# Mutants of a minibinder against an ImmA/IrrE family metallo-endopeptidase

The starting design was a 92-residue minibinder, modelled with its third helix lying across an ImmA/IrrE family metallo-endopeptidase from Actinomycetaceae.

Target: MYGVTVHFADLPGTLRGKYEATSNRIYLRRNLSNAQRISALAHELVHAQRNDHGPQSPEVEAHVNELAARLIITAQAFAEAETANGSDPLDLANALDVTPGIITSWQDHEVRCH

Starting design: MSLEEAIKKLEEFLEEKLIPFANEGKGAGVTDKEADEFIEQFKKLKKKNPNNSKRDVIKFILRRLEISEKRGKGELKVPLKLVDFLIEIAEQ

Modelled complex:
């Protein structure tokens, strides 16, 4: 019946989001910027779709962030932003209203596919 | 219609048509009917503008969560069909 339940929550440390598979819940840190909020929810939705239990390896996290980038950026929007702003991840993140980590994940995928 | 205009119209549809219905106390979640209507409207608008913005599903969920938080519930139940739809469009 339900896919996931999403909560705003106080998370430890610098965590922006967390997926808990046992309860099928997503937690998003309160007071995130719009870019942080969009990027964090996309990242955790990928974990939820994968049904990831507990901590994941750095390789899995990188793959998850690549898929998250695909949920929230189109190739056309990225190309237009790159044309207008250059390839610096901070400039692109601002232009596309996502985090620099999402931009870096997008760029890494494009290098591998070329 | 430009992709930016299509996204704005979808967001206005959600705010003007679906969010007030949800605001009537139908629980802390997106119903299956609301999910079906969102998916149908998204596809209609995106069919006219094939350069899709995929983050409209994310924005819809965040907007609904913000409304739930303002009402003191603090959670949003999201039906599987919206999650599956988001993944489906991401794979395109």
């Amino acid at each position: 019946m339900y896919g996931v339940t999403v909560h705003f929550a106080d998370l430890p440390g610098t965590l922006r989001g967390k997926y808990e598979a046992t309860s099928n819940r997503i937690y998003l840190r309160r007071n995130l910027s719009n870019a942080q909020r969009i990027s964090a929810l996309a990242h955790e939705l990928v974990h939820a779709q994968r049904n990831d239990h507990g901590p994941q390896s750095p390789e899995v996290e990188a793959h998850v962030n690549e898929l998250a980038a695909r949920l929230i950026i189109t190739a056309q929007a990225f190309a237009e932003a790159e044309t207008a702003n250059g390839s610096d991840p901070l400039d692109l993140a601002n232009a596309l209203d996502v985090t620099p980590g999402i931009i870096t994940s997008w760029q890494d995928h494009e290098v591998r596919c070329h | 219609m430009s992709l930016e205009e299509a996204i704005k119209k979808l967001e206005e549809f959600l705010e003007e048509k679906l969010i007030p219905f949800a605001n009537e106390g139908k629980g802390a979640g997106v119903t299956d009917k609301e999910a079906d209507e969102f998916i149908e409207q998204f596809k209609k608008l995106k069919k006219k503008n094939p350069n899709n913005s995929k983050r409209d599903v994310i924005k819809f969920i965040l907007r609904r969560l913000e409304i739930s938080e303002k009402r003191g519930k603090g959670e949003l139940k999201v039906p599987l069909k919206l999650v599956d739809f988001l993944i489906e469009i991401a794979e395109q």

Binder helix 3 set I58, I61 and L62 against the target helix bearing I38 and L41, and L65 against the target strand from V6 to F8. Its E66 and E69 formed salt bridges with target R37 and R30. A binder strand paired with the backbone of target V4 and V6, while helix 4 rested on target Q49 and L71.

All structures and effects described here were computed, not measured.

## L76R

Binder L76, in the strand, shared a backbone hydrogen bond with target V6. Arginine was predicted to be deleterious, and the starting design remained the parent. The mutant could not be placed reliably on the target. Arginine can make the same backbone bond, so its long, charged side chain may have unsettled the strand.

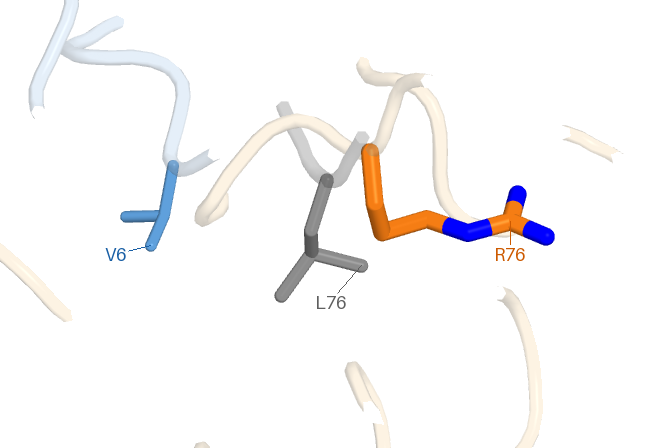
L76R beside target V6, with the old side chain in gray, the new one in orange and target residues in blue. Each close-up shows one of several predicted models, with close polar atoms joined by dashes; the discussion ignores those that don't recur across predictions.

## N51S/L80E

Binder loop residue N51 hydrogen-bonded to target Q76, and L80 in helix 4 grazed target M1, Y2 and G3. The pair was predicted to be neutral and was not kept. Serine lost the hydrogen bond and only brushed target T74, Q76 and A77, while glutamate stayed as peripheral as leucine. Neither original side chain seemed essential.

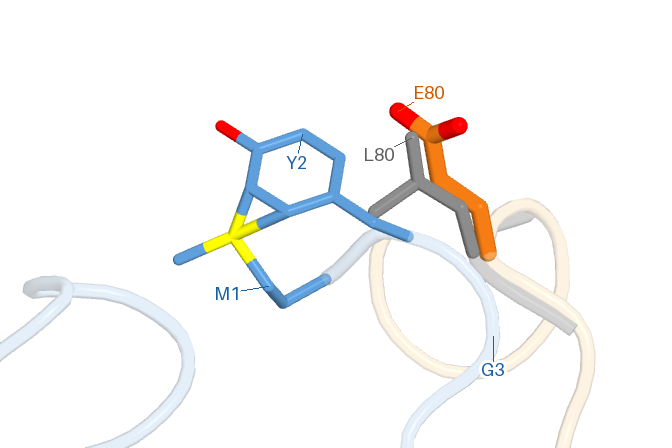
L80E near target M1, Y2 and G3.

## L65W

In binder helix 3, L65 lay against target V6, H7 and F8. Tryptophan was expected to hurt, so leucine stayed. No dependable binding arrangement emerged, possibly because the indole ring was too bulky for the space between the helix and the target strand.

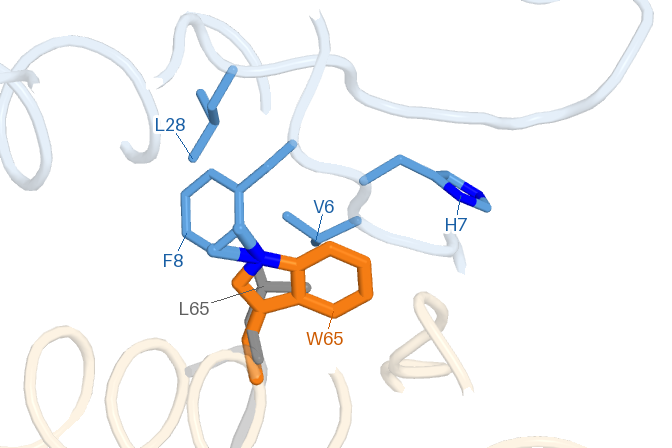
L65W with target V6, H7, F8 and L28.

## R55F

Binder R55, also in helix 3, leaned on target I72 and hydrogen-bonded to the backbone of target L96. The prediction for phenylalanine was neutral, leaving the parent unchanged. The ring met target I38 and I72, and binder helix 4 gained contacts with target V46, Q49 and R70. That packing may have offset the loss of the bond to L96 and of another between binder K54 and target R70.

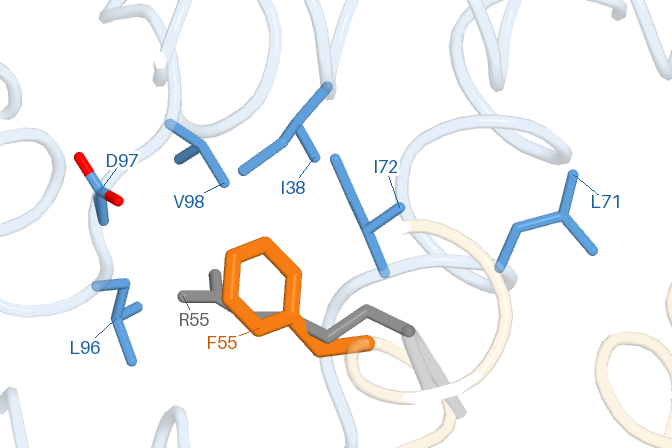
R55F among target I38, L71, I72 and L96 to V98.

## I58W

From helix 3, binder I58 nestled against target I38, L41 and A42. Tryptophan was predicted to be strongly deleterious and was dropped. The complex could not be modelled with confidence. A large, rigid ring probably could not fit where the two helices met.

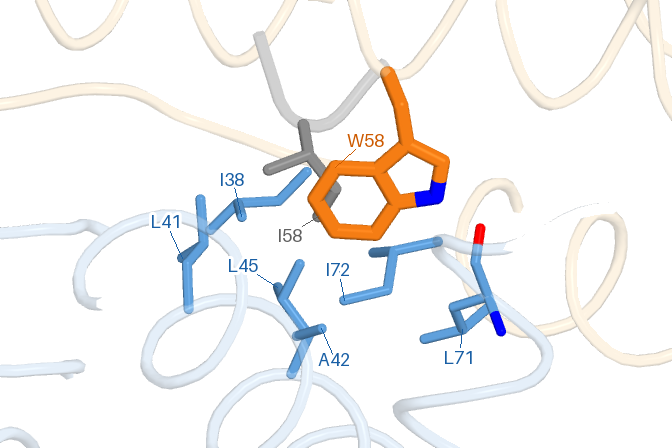
I58W with target I38, L41, A42, L45, L71 and I72.

## I58D

This mutant put aspartate in place of the same isoleucine, facing target I38, L41 and A42. It was expected to hurt badly, and the parent kept I58. The binder's position was again uncertain. The likely cost was burying a charge among hydrophobic side chains, which offer nothing to replace the water around a carboxylate.

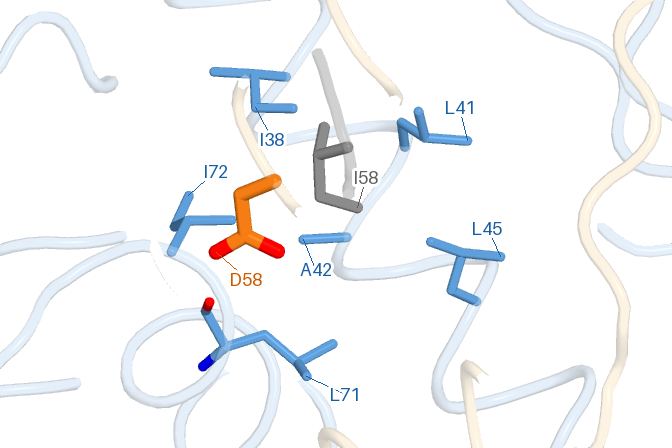
I58D with target I38, L41, A42, L45, L71 and I72.

## K54A

Binder K54 in helix 3 touched target L71 and T74 and hydrogen-bonded to the backbone of target R70. Alanine was predicted to be beneficial, and this mutant became the parent. Only the contact with L71 remained, so new interactions did not explain the gain. Alanine favors helices, and it may also have spared the cost of confining a flexible, charged lysine.

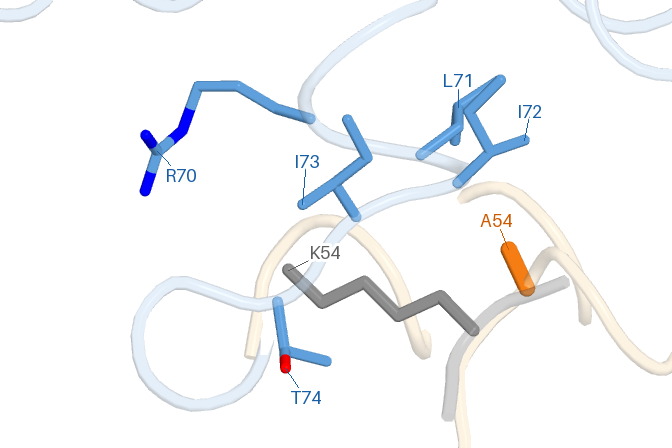
K54A beside target R70 to T74.

## S2R

Near the binder's amino terminus, loop residue S2 made only glancing contact with target E80. Arginine came out neutral in prediction against the K54A parent and was not retained. It found no lasting partner despite the nearby glutamate, perhaps because the chain end was too mobile to hold a salt bridge.

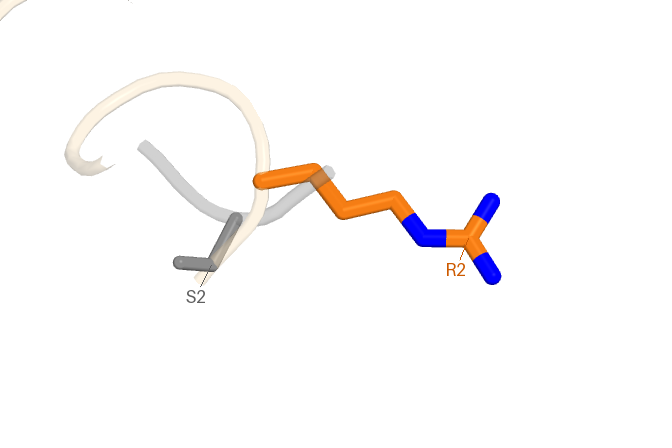
S2R, with no target residue near enough to draw.

## E69D

Binder E69 in helix 3 rested on target F8 and formed a salt bridge with target R30. Shortening it to aspartate was expected neither to help nor to hurt, and glutamate stayed. Both interactions survived, suggesting that the flexible arginine could accommodate either length of acid.

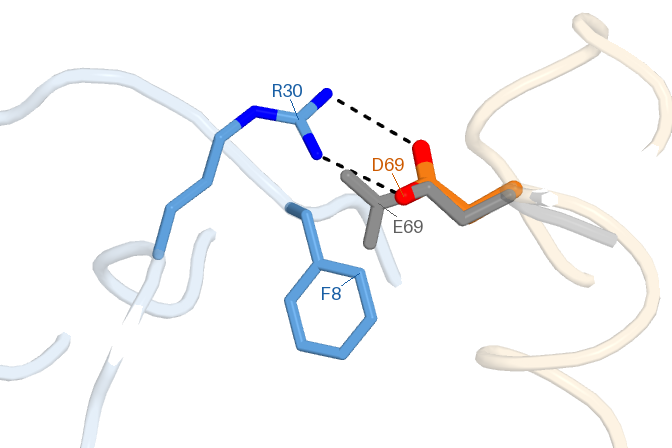
E69D with target F8 and R30.

## L3R

In binder helix 1, L3 sat against target A77 and E80. Arginine was predicted to be neutral, so the parent stood. The new side chain had no persistent contact with the target, which implied that the leucine's packing had contributed little.

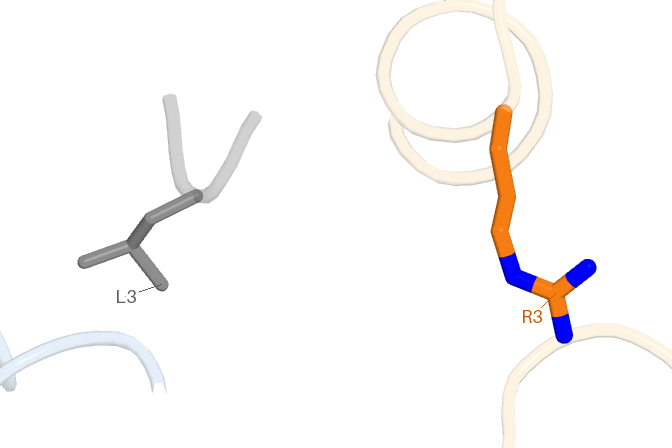
L3R, with the old binder overlaid on the new pose and no target residue near enough to draw.

## F38I

Binder F38 lay in helix 2 and had no consistent contact with the target. Isoleucine was expected to help, and it joined K54A in the parent.

The new residue also stayed clear of the target, but contacts shifted elsewhere. Binder N51 gained a backbone hydrogen bond to target T74, while binder S53 touched target I72 and binder R55 bonded to its backbone. Binder I58 lost contact with target A42, and binder V78 lost a backbone bond to target G3. Repacking within the binder may have adjusted how it sat.

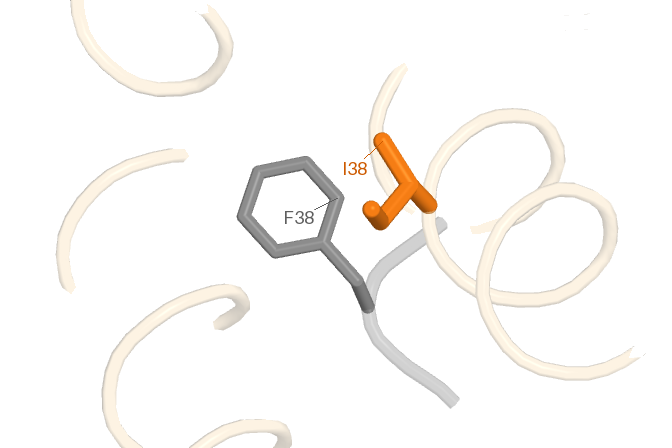
Binder F38I, with no target residue near enough to draw.

## N52L/L80K

Binder loop residue N52 skimmed target T74, while L80 in this parent lay against target Y2 and G3. Together the mutations were predicted to be beneficial, and both were carried forward.

L52 made no sustained target contact, and K80 only brushed target M1 to G3. Binder L3 picked up target Q76, but the contacts that binder N51, S53 and R55 had gained with F38I disappeared. These shifts did not explain the improvement, and neither mutation could be credited alone.

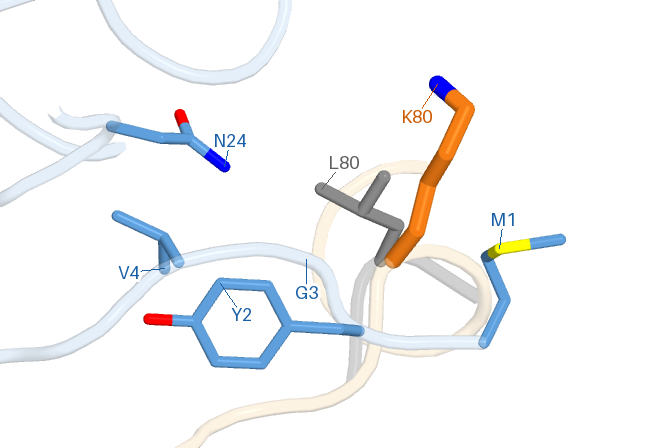
L80K near target M1 to V4 and N24.

## E69Q

Binder E69 still touched target F8 and paired with target R30. Glutamine, similar in size but uncharged, had a neutral predicted effect and was not adopted. It kept the contact with F8 and lost the salt bridge. Taken with E69D, this suggested that the charge pair added little, as is common for salt bridges exposed to water.

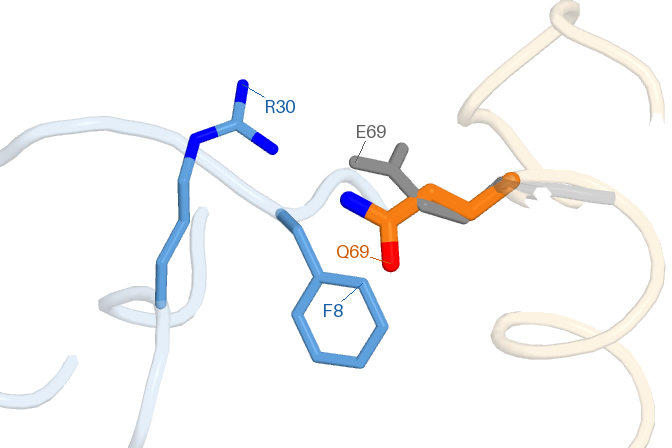
E69Q with target F8 and R30.

## I58V

In this parent, binder I58 contacted target I38 and L41. Trimming it to valine was predicted to be neutral, and isoleucine remained. Valine kept both partners and also met target L45, L71 and I72. Binder R55 gained contacts with target I38 and the I72 backbone, while binder I87 lost target L71 and binder Q92 lost its bond to target R70. Unlike tryptophan or aspartate, valine preserved the compact, hydrophobic character that this site appeared to need.

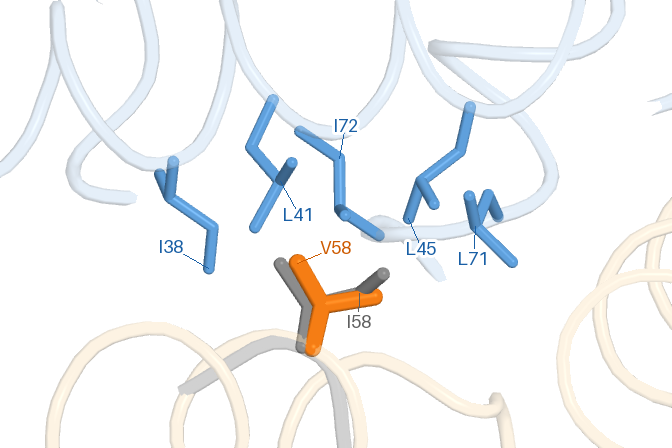
I58V among target I38, L41, L45, L71 and I72.

## K80L/D84R

In binder helix 4, K80 lightly touched target M1 to G3, and D84 just reached target Q49. The double mutation was expected to make little difference and was set aside.

The restored leucine bonded to target Y2 through the backbone and contacted target Y2 to V4 and A48, while arginine lay against Q49. Helix 3 both gained and lost contacts, the losses including the salt bridge from binder R55 to target D97. These changes may have cancelled out. The result hinted that K80 was dispensable, though D84R prevented a clean comparison.

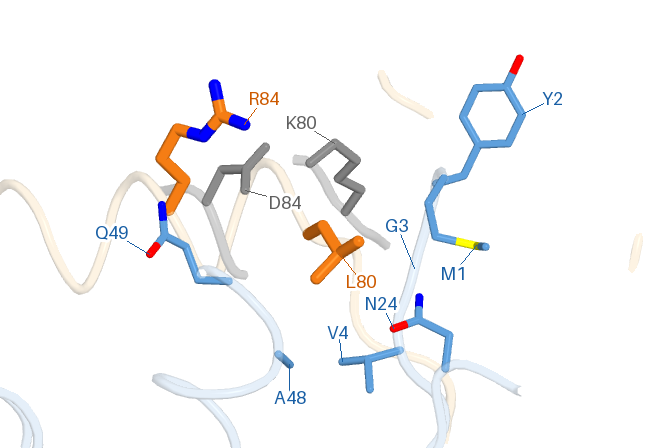
K80L/D84R with target M1 to V4, N24, A48 and Q49.

## L76V

Binder L76 still paired with target V6 through the backbone. Valine was predicted to be neutral, and the parent was retained. The hydrogen bond persisted, binder K77 replaced E75 against target T5, and binder A54 gained packing against target L71. Valine suits strands, and its contrast with arginine suggested a preference for a modest nonpolar side chain.

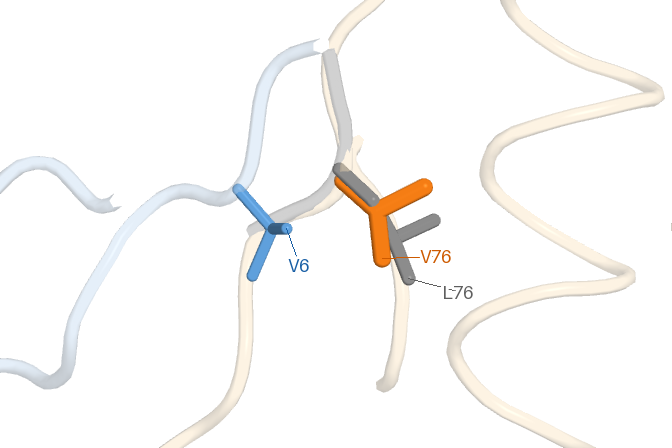
L76V beside target V6.

## The final design and the target's preferences

The best design was F38I/N52L/K54A/L80K. It was predicted to be far better than the start, with a confidently modelled interface.

Final design: MSLEEAIKKLEEFLEEKLIPFANEGKGAGVTDKEADEIIEQFKKLKKKNPNLSARDVIKFILRRLEISEKRGKGELKVPKKLVDFLIEIAEQ

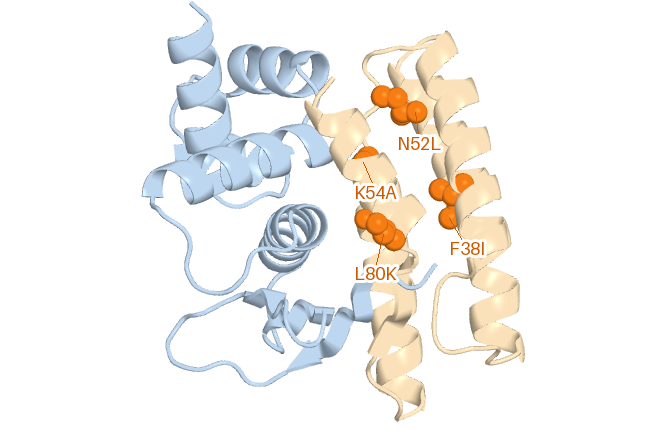
The whole final complex, with the target in pale blue, the binder in pale orange and the side chains that differ from the start as orange spheres.

The predictions favored a binder helix presenting I58, I61 and L62 to the hydrophobic patch around target I38 and L41, with L65 against target V6 to F8. Beside it, binder L76 and V78 paired with the target strand, and binder V83, I87 and A90 covered target L45, V46, Q49 and L71. Binder R55 and E66 formed salt bridges with target D97 and R37, although R55 was replaceable in the starting design and E66 was never varied.

On the binder, the favored side chains were isoleucine or valine at 58, leucine over tryptophan at 65, leucine or valine at 76, and alanine over lysine at 54. F38I and the N52L/L80K pair were also favored despite little direct contact, whereas positions 2, 3 and 69 tolerated changes in charge. The predictions argued against extra bulk at 58 or 65, and against an acid at 58 or arginine at 76.